Side-chain swaps in a minibinder against D,D-heptose 1,7-bisphosphate phosphatase

The surface that this binder covers on D,D-heptose 1,7-bisphosphate phosphatase is made mostly of loops, with aromatic and aliphatic side chains lying among acidic and basic ones. The binder, 85 residues long, meets it with its third and fourth helices.

Target sequence: MNKRPAVFFDRDGVLNHDIGYLYRKEDFQWIDGAIQAIKYFNDHGYWVFVITNQSGVARDFYCEADVRTLHSWMNQELGRHNAHIDDFYYCPHHTEGKIEQYRADCTCRKPKPGMILKAIAEWPINLNKSFIVGDRKSDLEAAQAAGLSGFLFKGGNLYDFIKERLEHAAI

Starting binder sequence: MTKEERKKLFEEALKEAGGNSLKALTHLFLKAAAEAKSTQEYRDVIYFAADQADELAKKGRLSRSDQDEFDKVIMKTIRDYVKSQ

Computed backbone of the complex, before any changes:
Amino acid sequence: MNKRPAVFFDRDGVLNHDIGYLYRKEDFQWIDGAIQAIKYFNDHGYWVFVITNQSGVARDFYCEADVRTLHSWMNQELGRHNAHIDDFYYCPHHTEGKIEQYRADCTCRKPKPGMILKAIAEWPINLNKSFIVGDRKSDLEAAQAAGLSGFLFKGGNLYDFIKERLEHAAI
Amino acid sequence: MTKEERKKLFEEALKEAGGNSLKALTHLFLKAAAEAKSTQEYRDVIYFAADQADELAKKGRLSRSDQDEFDKVIMKTIRDYVKSQ
């Protein structure tokens, strides 16, 4: 059995500074400690995932190819630090979207758990030790709906935040 | 600023714009973005503006053409903000 715990990161406001509808690598800035946090989990036997709402696709601010291009670039940058994200899950939908294809009451948009559940179906994950890190209430609600605990990141250094939370979670 | 306070400001701006949703949205958005004192407040302004436009379009109070024009204002504002950082 090759089951491993997973950490699920929200993207905007957790891994990168949230400028609103970010899709260009030129506008991307890592949050302090984000690369270190990813590498820590890579080195400690965790699967590392991104789960991100990307309603900019439904609003026609950018397309799915833009999202995939940015995510590929993120892994290229992480590779320069001997780190990686194992997979990226994004939701392109919004009930009020401009693009009919993406105008849906879907199952994947957080606070619904669909992106987490998809990762659970696709990867051998040890759920008992798995958790989410998000910056919004909807992230924790998605975690709860999938049976996972979660931490609410409020800014600062991401690695320091996670380290403190892991220490407090160990009794 | 609370969600309720932002709603009240929009209704005031709408009255001043003679019921013109695009003018009201644009004025209120640009003012709020210029007054934002933190990156977090700025991003909240961006996302709230997009949600307002979607809600108005759903209610038939904002045409698709006017929503497209407002979306251009949002994207230009983001671009200008990034340049200023």

Every structure and outcome here comes from computational prediction, and no binding has been measured. Each mutant is built on and compared with the template, meaning the best design so far.

1. The swap R43A shortens a helix 3 arginine that forms salt bridges with target D18 and D135 and lies near target R136. When it is introduced into the starting design, predicted binding improves, and this mutant becomes the template. A43 still rests against target D18, while binder D44 gains a salt bridge to target R136, binder I46 reaches target G20, and the backbone of binder A50 hydrogen-bonds to target R59. Binder Q67 loses contact with target K98. Removing a bulky, positive side chain beside a target arginine plausibly outweighs the lost salt bridges.

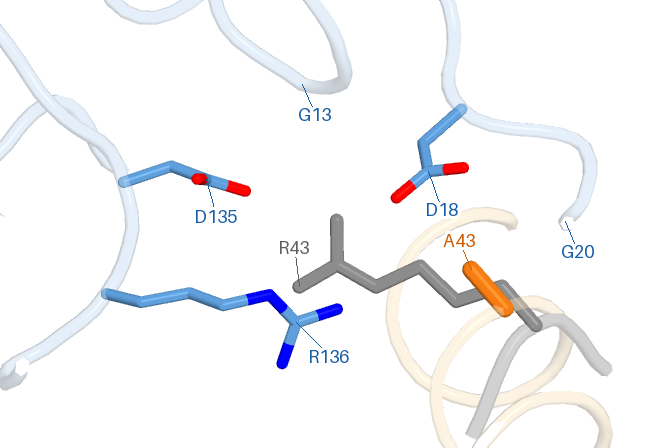
R43A near target D18, D135 and R136, with the old side chain gray, the new one orange and target residues blue. Throughout, dashed lines are the polar contacts of just the one model drawn; the text follows the consensus of the predictions, so the two can differ.

2. K58Y replaces a helix 3 lysine that pairs with target E96. For this swap, computed binding is about steady, and the template stays. The tyrosine lies against target E96 and R103, so new packing may offset the lost charge pair.

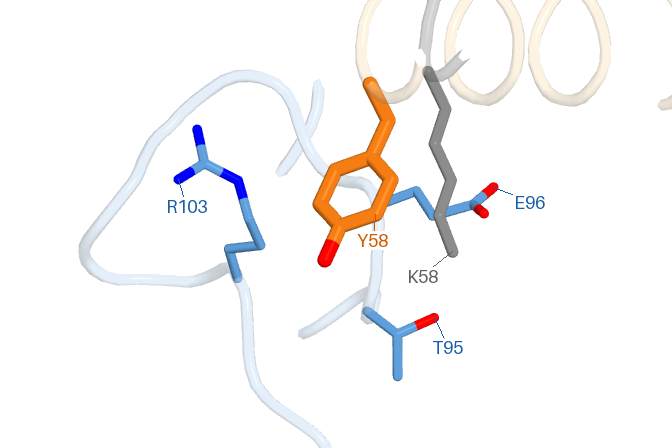
K58Y with target T95, E96 and R103.

3. D71I changes a helix 4 aspartate that touches target F61 and forms a salt bridge with target K98. Edited this way, the binder is expected to bind far less strongly, and the swap is dropped. Isoleucine keeps the F61 contact but cannot pair with the lysine, and binder A50 loses its hydrogen bond to target R59. Charge seems to matter more here than added hydrophobic surface.

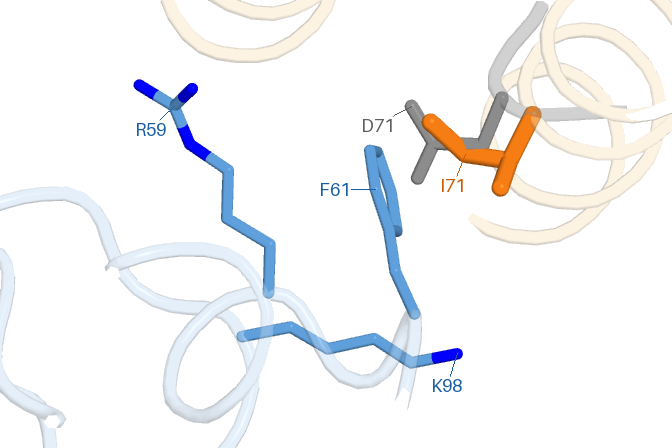
D71I with target R59, F61 and K98.

4. K58R puts arginine in place of the lysine paired with target E96. Introduced into the template, it is a roughly neutral change for modelled binding and is not kept. The salt bridge persists. Since lysine, arginine and tyrosine fare alike, this position appears tolerant.

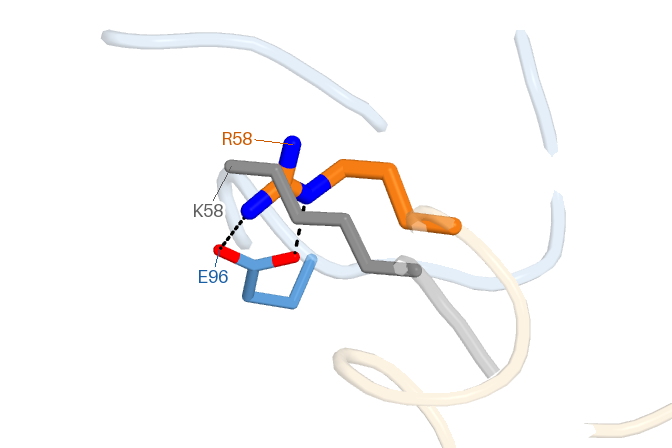
K58R with target E96.

5. A43Y and D51H together alter helix 3, where the alanine touches target D18 and the aspartate pairs with target R59. The prediction classes this mutant as strongly affinity-reducing, so it is set aside. No reliable bound arrangement emerges. Renewed bulk at position 43 or the missing acid at 51 could be responsible, but their effects cannot be separated.

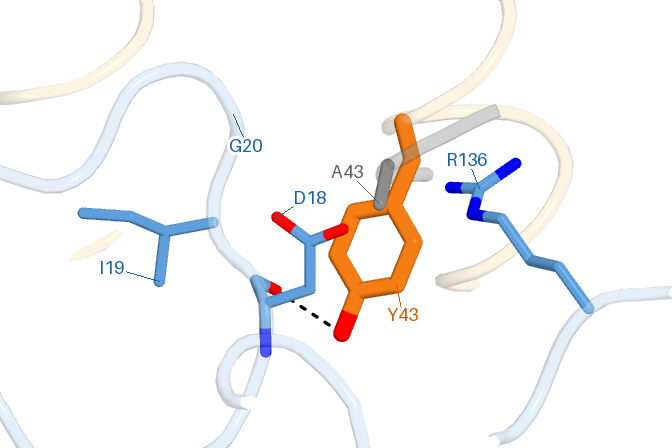
A43Y with target D18, I19, G20 and R136.

6. I78N and V82F change helix 4 residues that lie against target Y21 and D27, respectively. The pair is predicted to leave the binder holding the target much less tightly, and the template stands. N78 hydrogen-bonds to the backbone of target I19 and G20, and F82 meets target I19. These polar contacts may not repay the lost packing against the target tyrosine, although the larger phenylalanine could also be at fault.

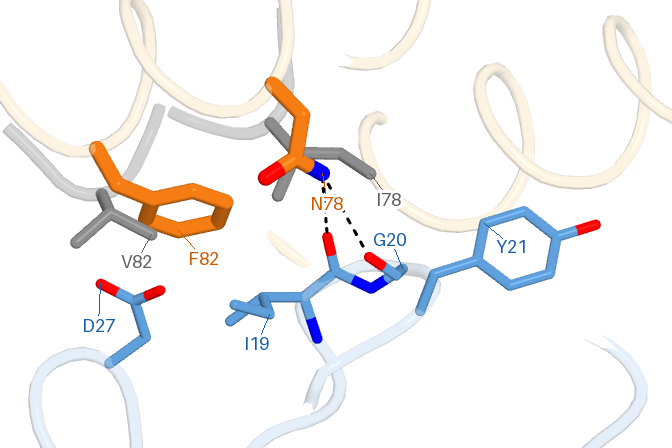
I78N and V82F with target I19, G20, Y21 and D27.

7. D54L removes a helix 3 acid that pairs with target R59 and touches target E96, while R79V removes a helix 4 positive charge near target R24. When both enter the template, predicted binding is greatly weakened, and neither is kept. The binder cannot be placed with confidence. Losing the salt bridge may cost more than any relief of repulsion returns, though neither swap is tested alone.

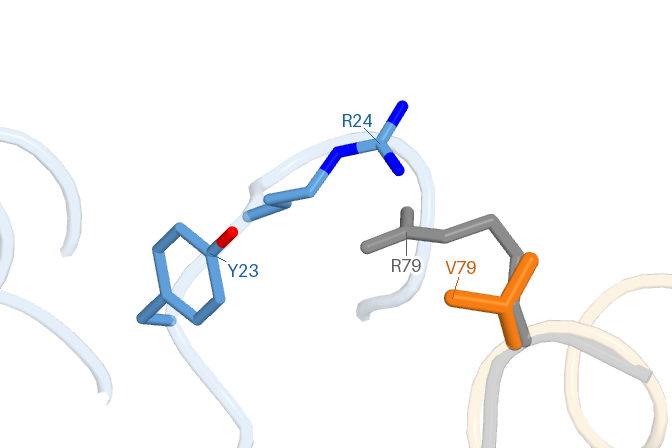
R79V laid onto the template's pose, with target Y23 and R24.

8. Y47V and A50W fall in the middle of helix 3. The tyrosine hydrogen-bonds to target D18 and lies over target G20 and Y21, and the alanine sits against target Y21 and R59. For this pair, computed binding is far lower, and the mutant is discarded. Its position on the target is uncertain. Valine may leave a gap, tryptophan may crowd a snug site, or both.

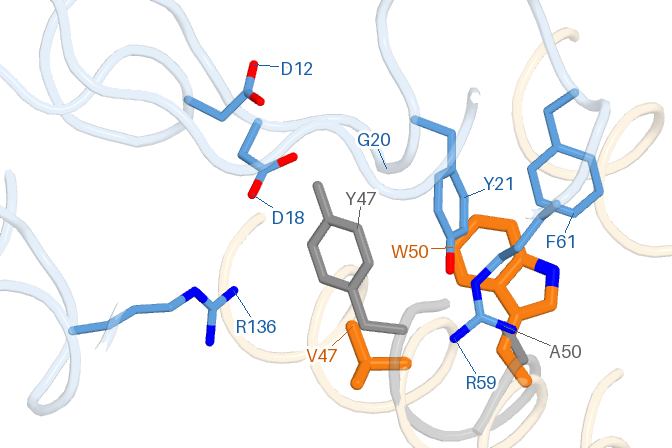
Y47V and A50W laid onto the template's pose, with target D18, G20, Y21 and R59.

9. Q40Y enlarges a helix 3 glutamine that only grazes target D135 and R136. With this swap, the binder is expected to bind about as strongly, so the template is unchanged. The ring settles against target R136, a contact that apparently adds little.

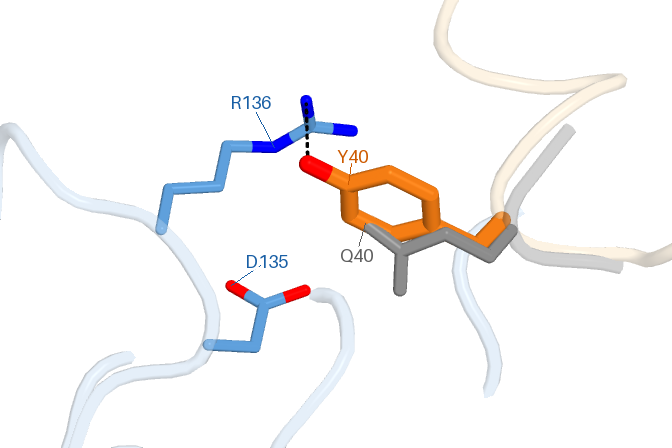
Q40Y with target D135 and R136.

10. Q40W changes that same glutamine, and I78E puts an acid where isoleucine meets target Y21. Together they are a major setback for predicted binding and are not carried forward. There is no dependable model of the complex. Because position 40 accepts tyrosine, a charge at the hydrophobic contact of position 78 is the likelier cause, though tryptophan is not cleared.

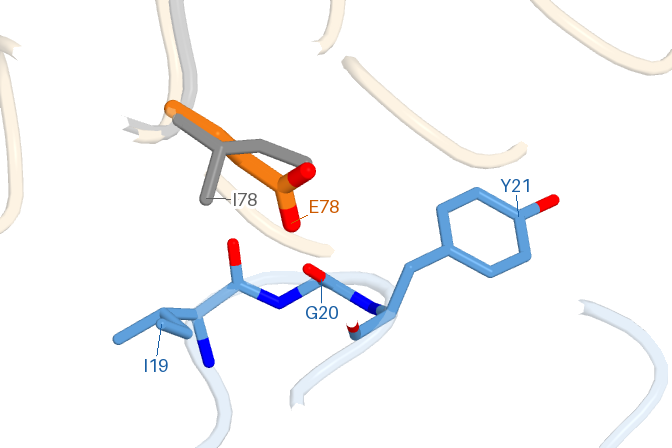
I78E laid onto the template's pose, with target I19, G20 and Y21.

11. Y47R replaces only the tyrosine that contacts target D18, G20 and Y21. This mutant is computed to be strongly affinity-reducing and is rejected. The arginine forms a salt bridge with target D18, but it gives up the ring's packing and brings positive charge near target R136. A new charge pair seems poor compensation for an aromatic ring that fits the loop.

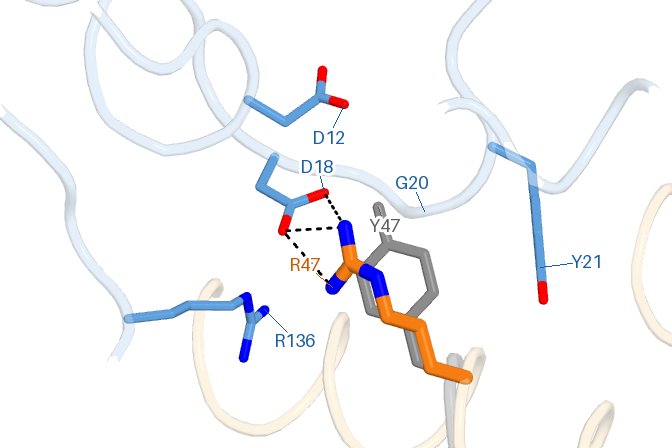
Y47R with target D18, G20, Y21 and R136.

12. Y47N makes that tyrosine small and polar, while I74V trims a helix 4 isoleucine resting on target F61. In the prediction, the pair leaves the binder attached far less tightly, and the template stays. No trustworthy placement is found. Loss of the ring would fit the other mutants at position 47, but the shorter side chain at 74 may contribute.

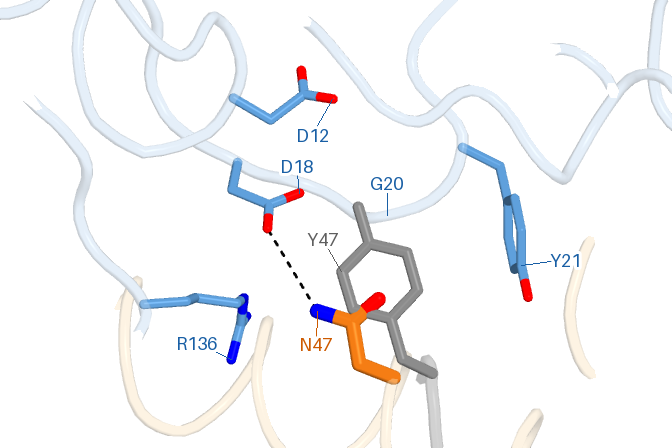
Y47N with target D18, G20, Y21 and R136.

13. R6F in helix 1 and A57V in helix 3 change residues with no lasting hold on the target. When they are introduced, modelled binding improves, and both join the template. Neither new side chain makes a steady target contact, although binder Q67 regains its contact with target K98. The contacts do not readily explain the gain. An effect on the binder's own fold is possible, and neither swap can be credited alone.

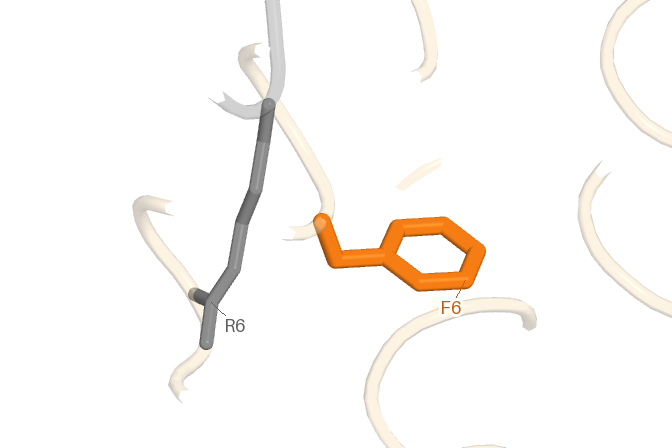
R6F, with no target residue near enough to be drawn.

14. Y42H replaces a helix 3 tyrosine that leans on target I19. For this swap, predicted binding is higher, and the mutant becomes the template. Histidine has no persistent target contact, but binder A43 now reaches target I19 and binder Q40 hydrogen-bonds to target D18. Binder K58 loses its packing against target E96 while keeping the salt bridge. The smaller ring may let this end of the helix seat better on the loop.

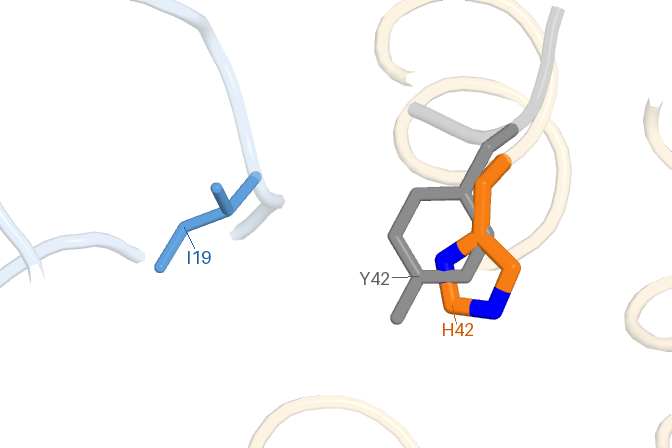
Y42H with target I19.

15. Q40P replaces the glutamine that now touches and hydrogen-bonds to target D18. Introduced into the template, it is essentially neutral for computed binding and is not adopted. Proline makes no regular contact with the target, which suggests that the hydrogen bond is dispensable. Its place near the start of the helix may explain why proline is tolerated.

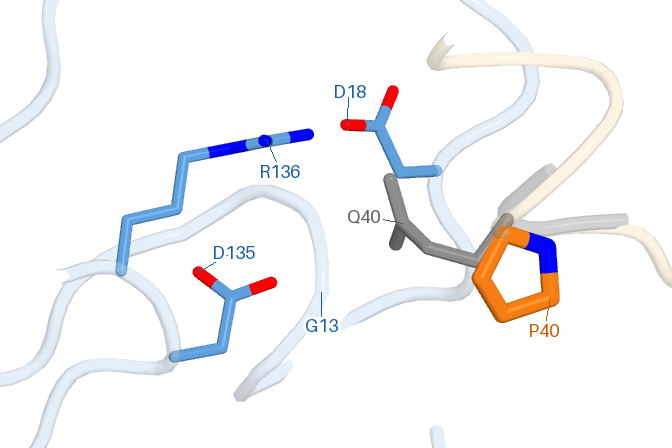
Q40P with target G13, D18, D135 and R136.

The best design overall is mutant 14, which carries R6F, Y42H, R43A and A57V. It is predicted to bind far better than the starting design, and its interface is modelled with confidence.

Final binder sequence: MTKEEFKKLFEEALKEAGGNSLKALTHLFLKAAAEAKSTQEHADVIYFAADQADELVKKGRLSRSDQDEFDKVIMKTIRDYVKSQ

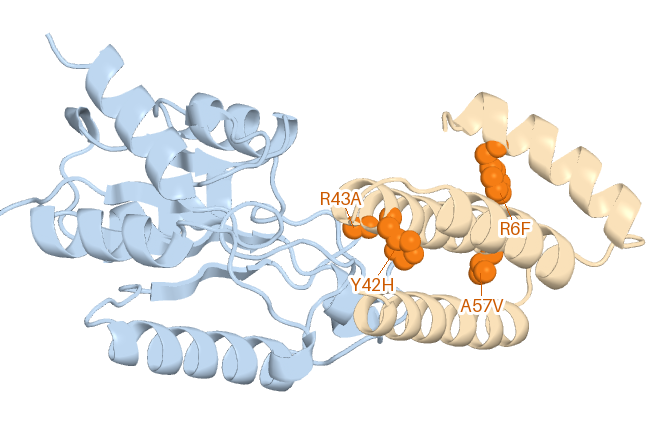
The final complex, with the target pale blue, the binder pale orange and side chains that differ from the start as orange spheres.

Against this target, the predictions favor a binder with aromatic and hydrophobic packing flanked by acids. Binder Y47 lies across target D18, G20 and Y21, and every mutant lacking it fares much worse. Binder D71, paired with target K98, should likewise stay acidic. Evidence from double swaps, which is less certain, supports acids at binder positions 51 and 54 facing target R59, a small A50 and a hydrophobic I78 against target Y21, and I74 against target F61.

Near target D18 and I19, the predictions prefer alanine to arginine at binder position 43 and histidine to tyrosine at 42. Binder F6 and V57 are favored as a pair without steady target contact, and positions 40 and 58 accept varied side chains. The changes to avoid are positive charge near target R136, loss of the acids facing target R59 and K98, and polar replacements for the side chains that cover target Y21.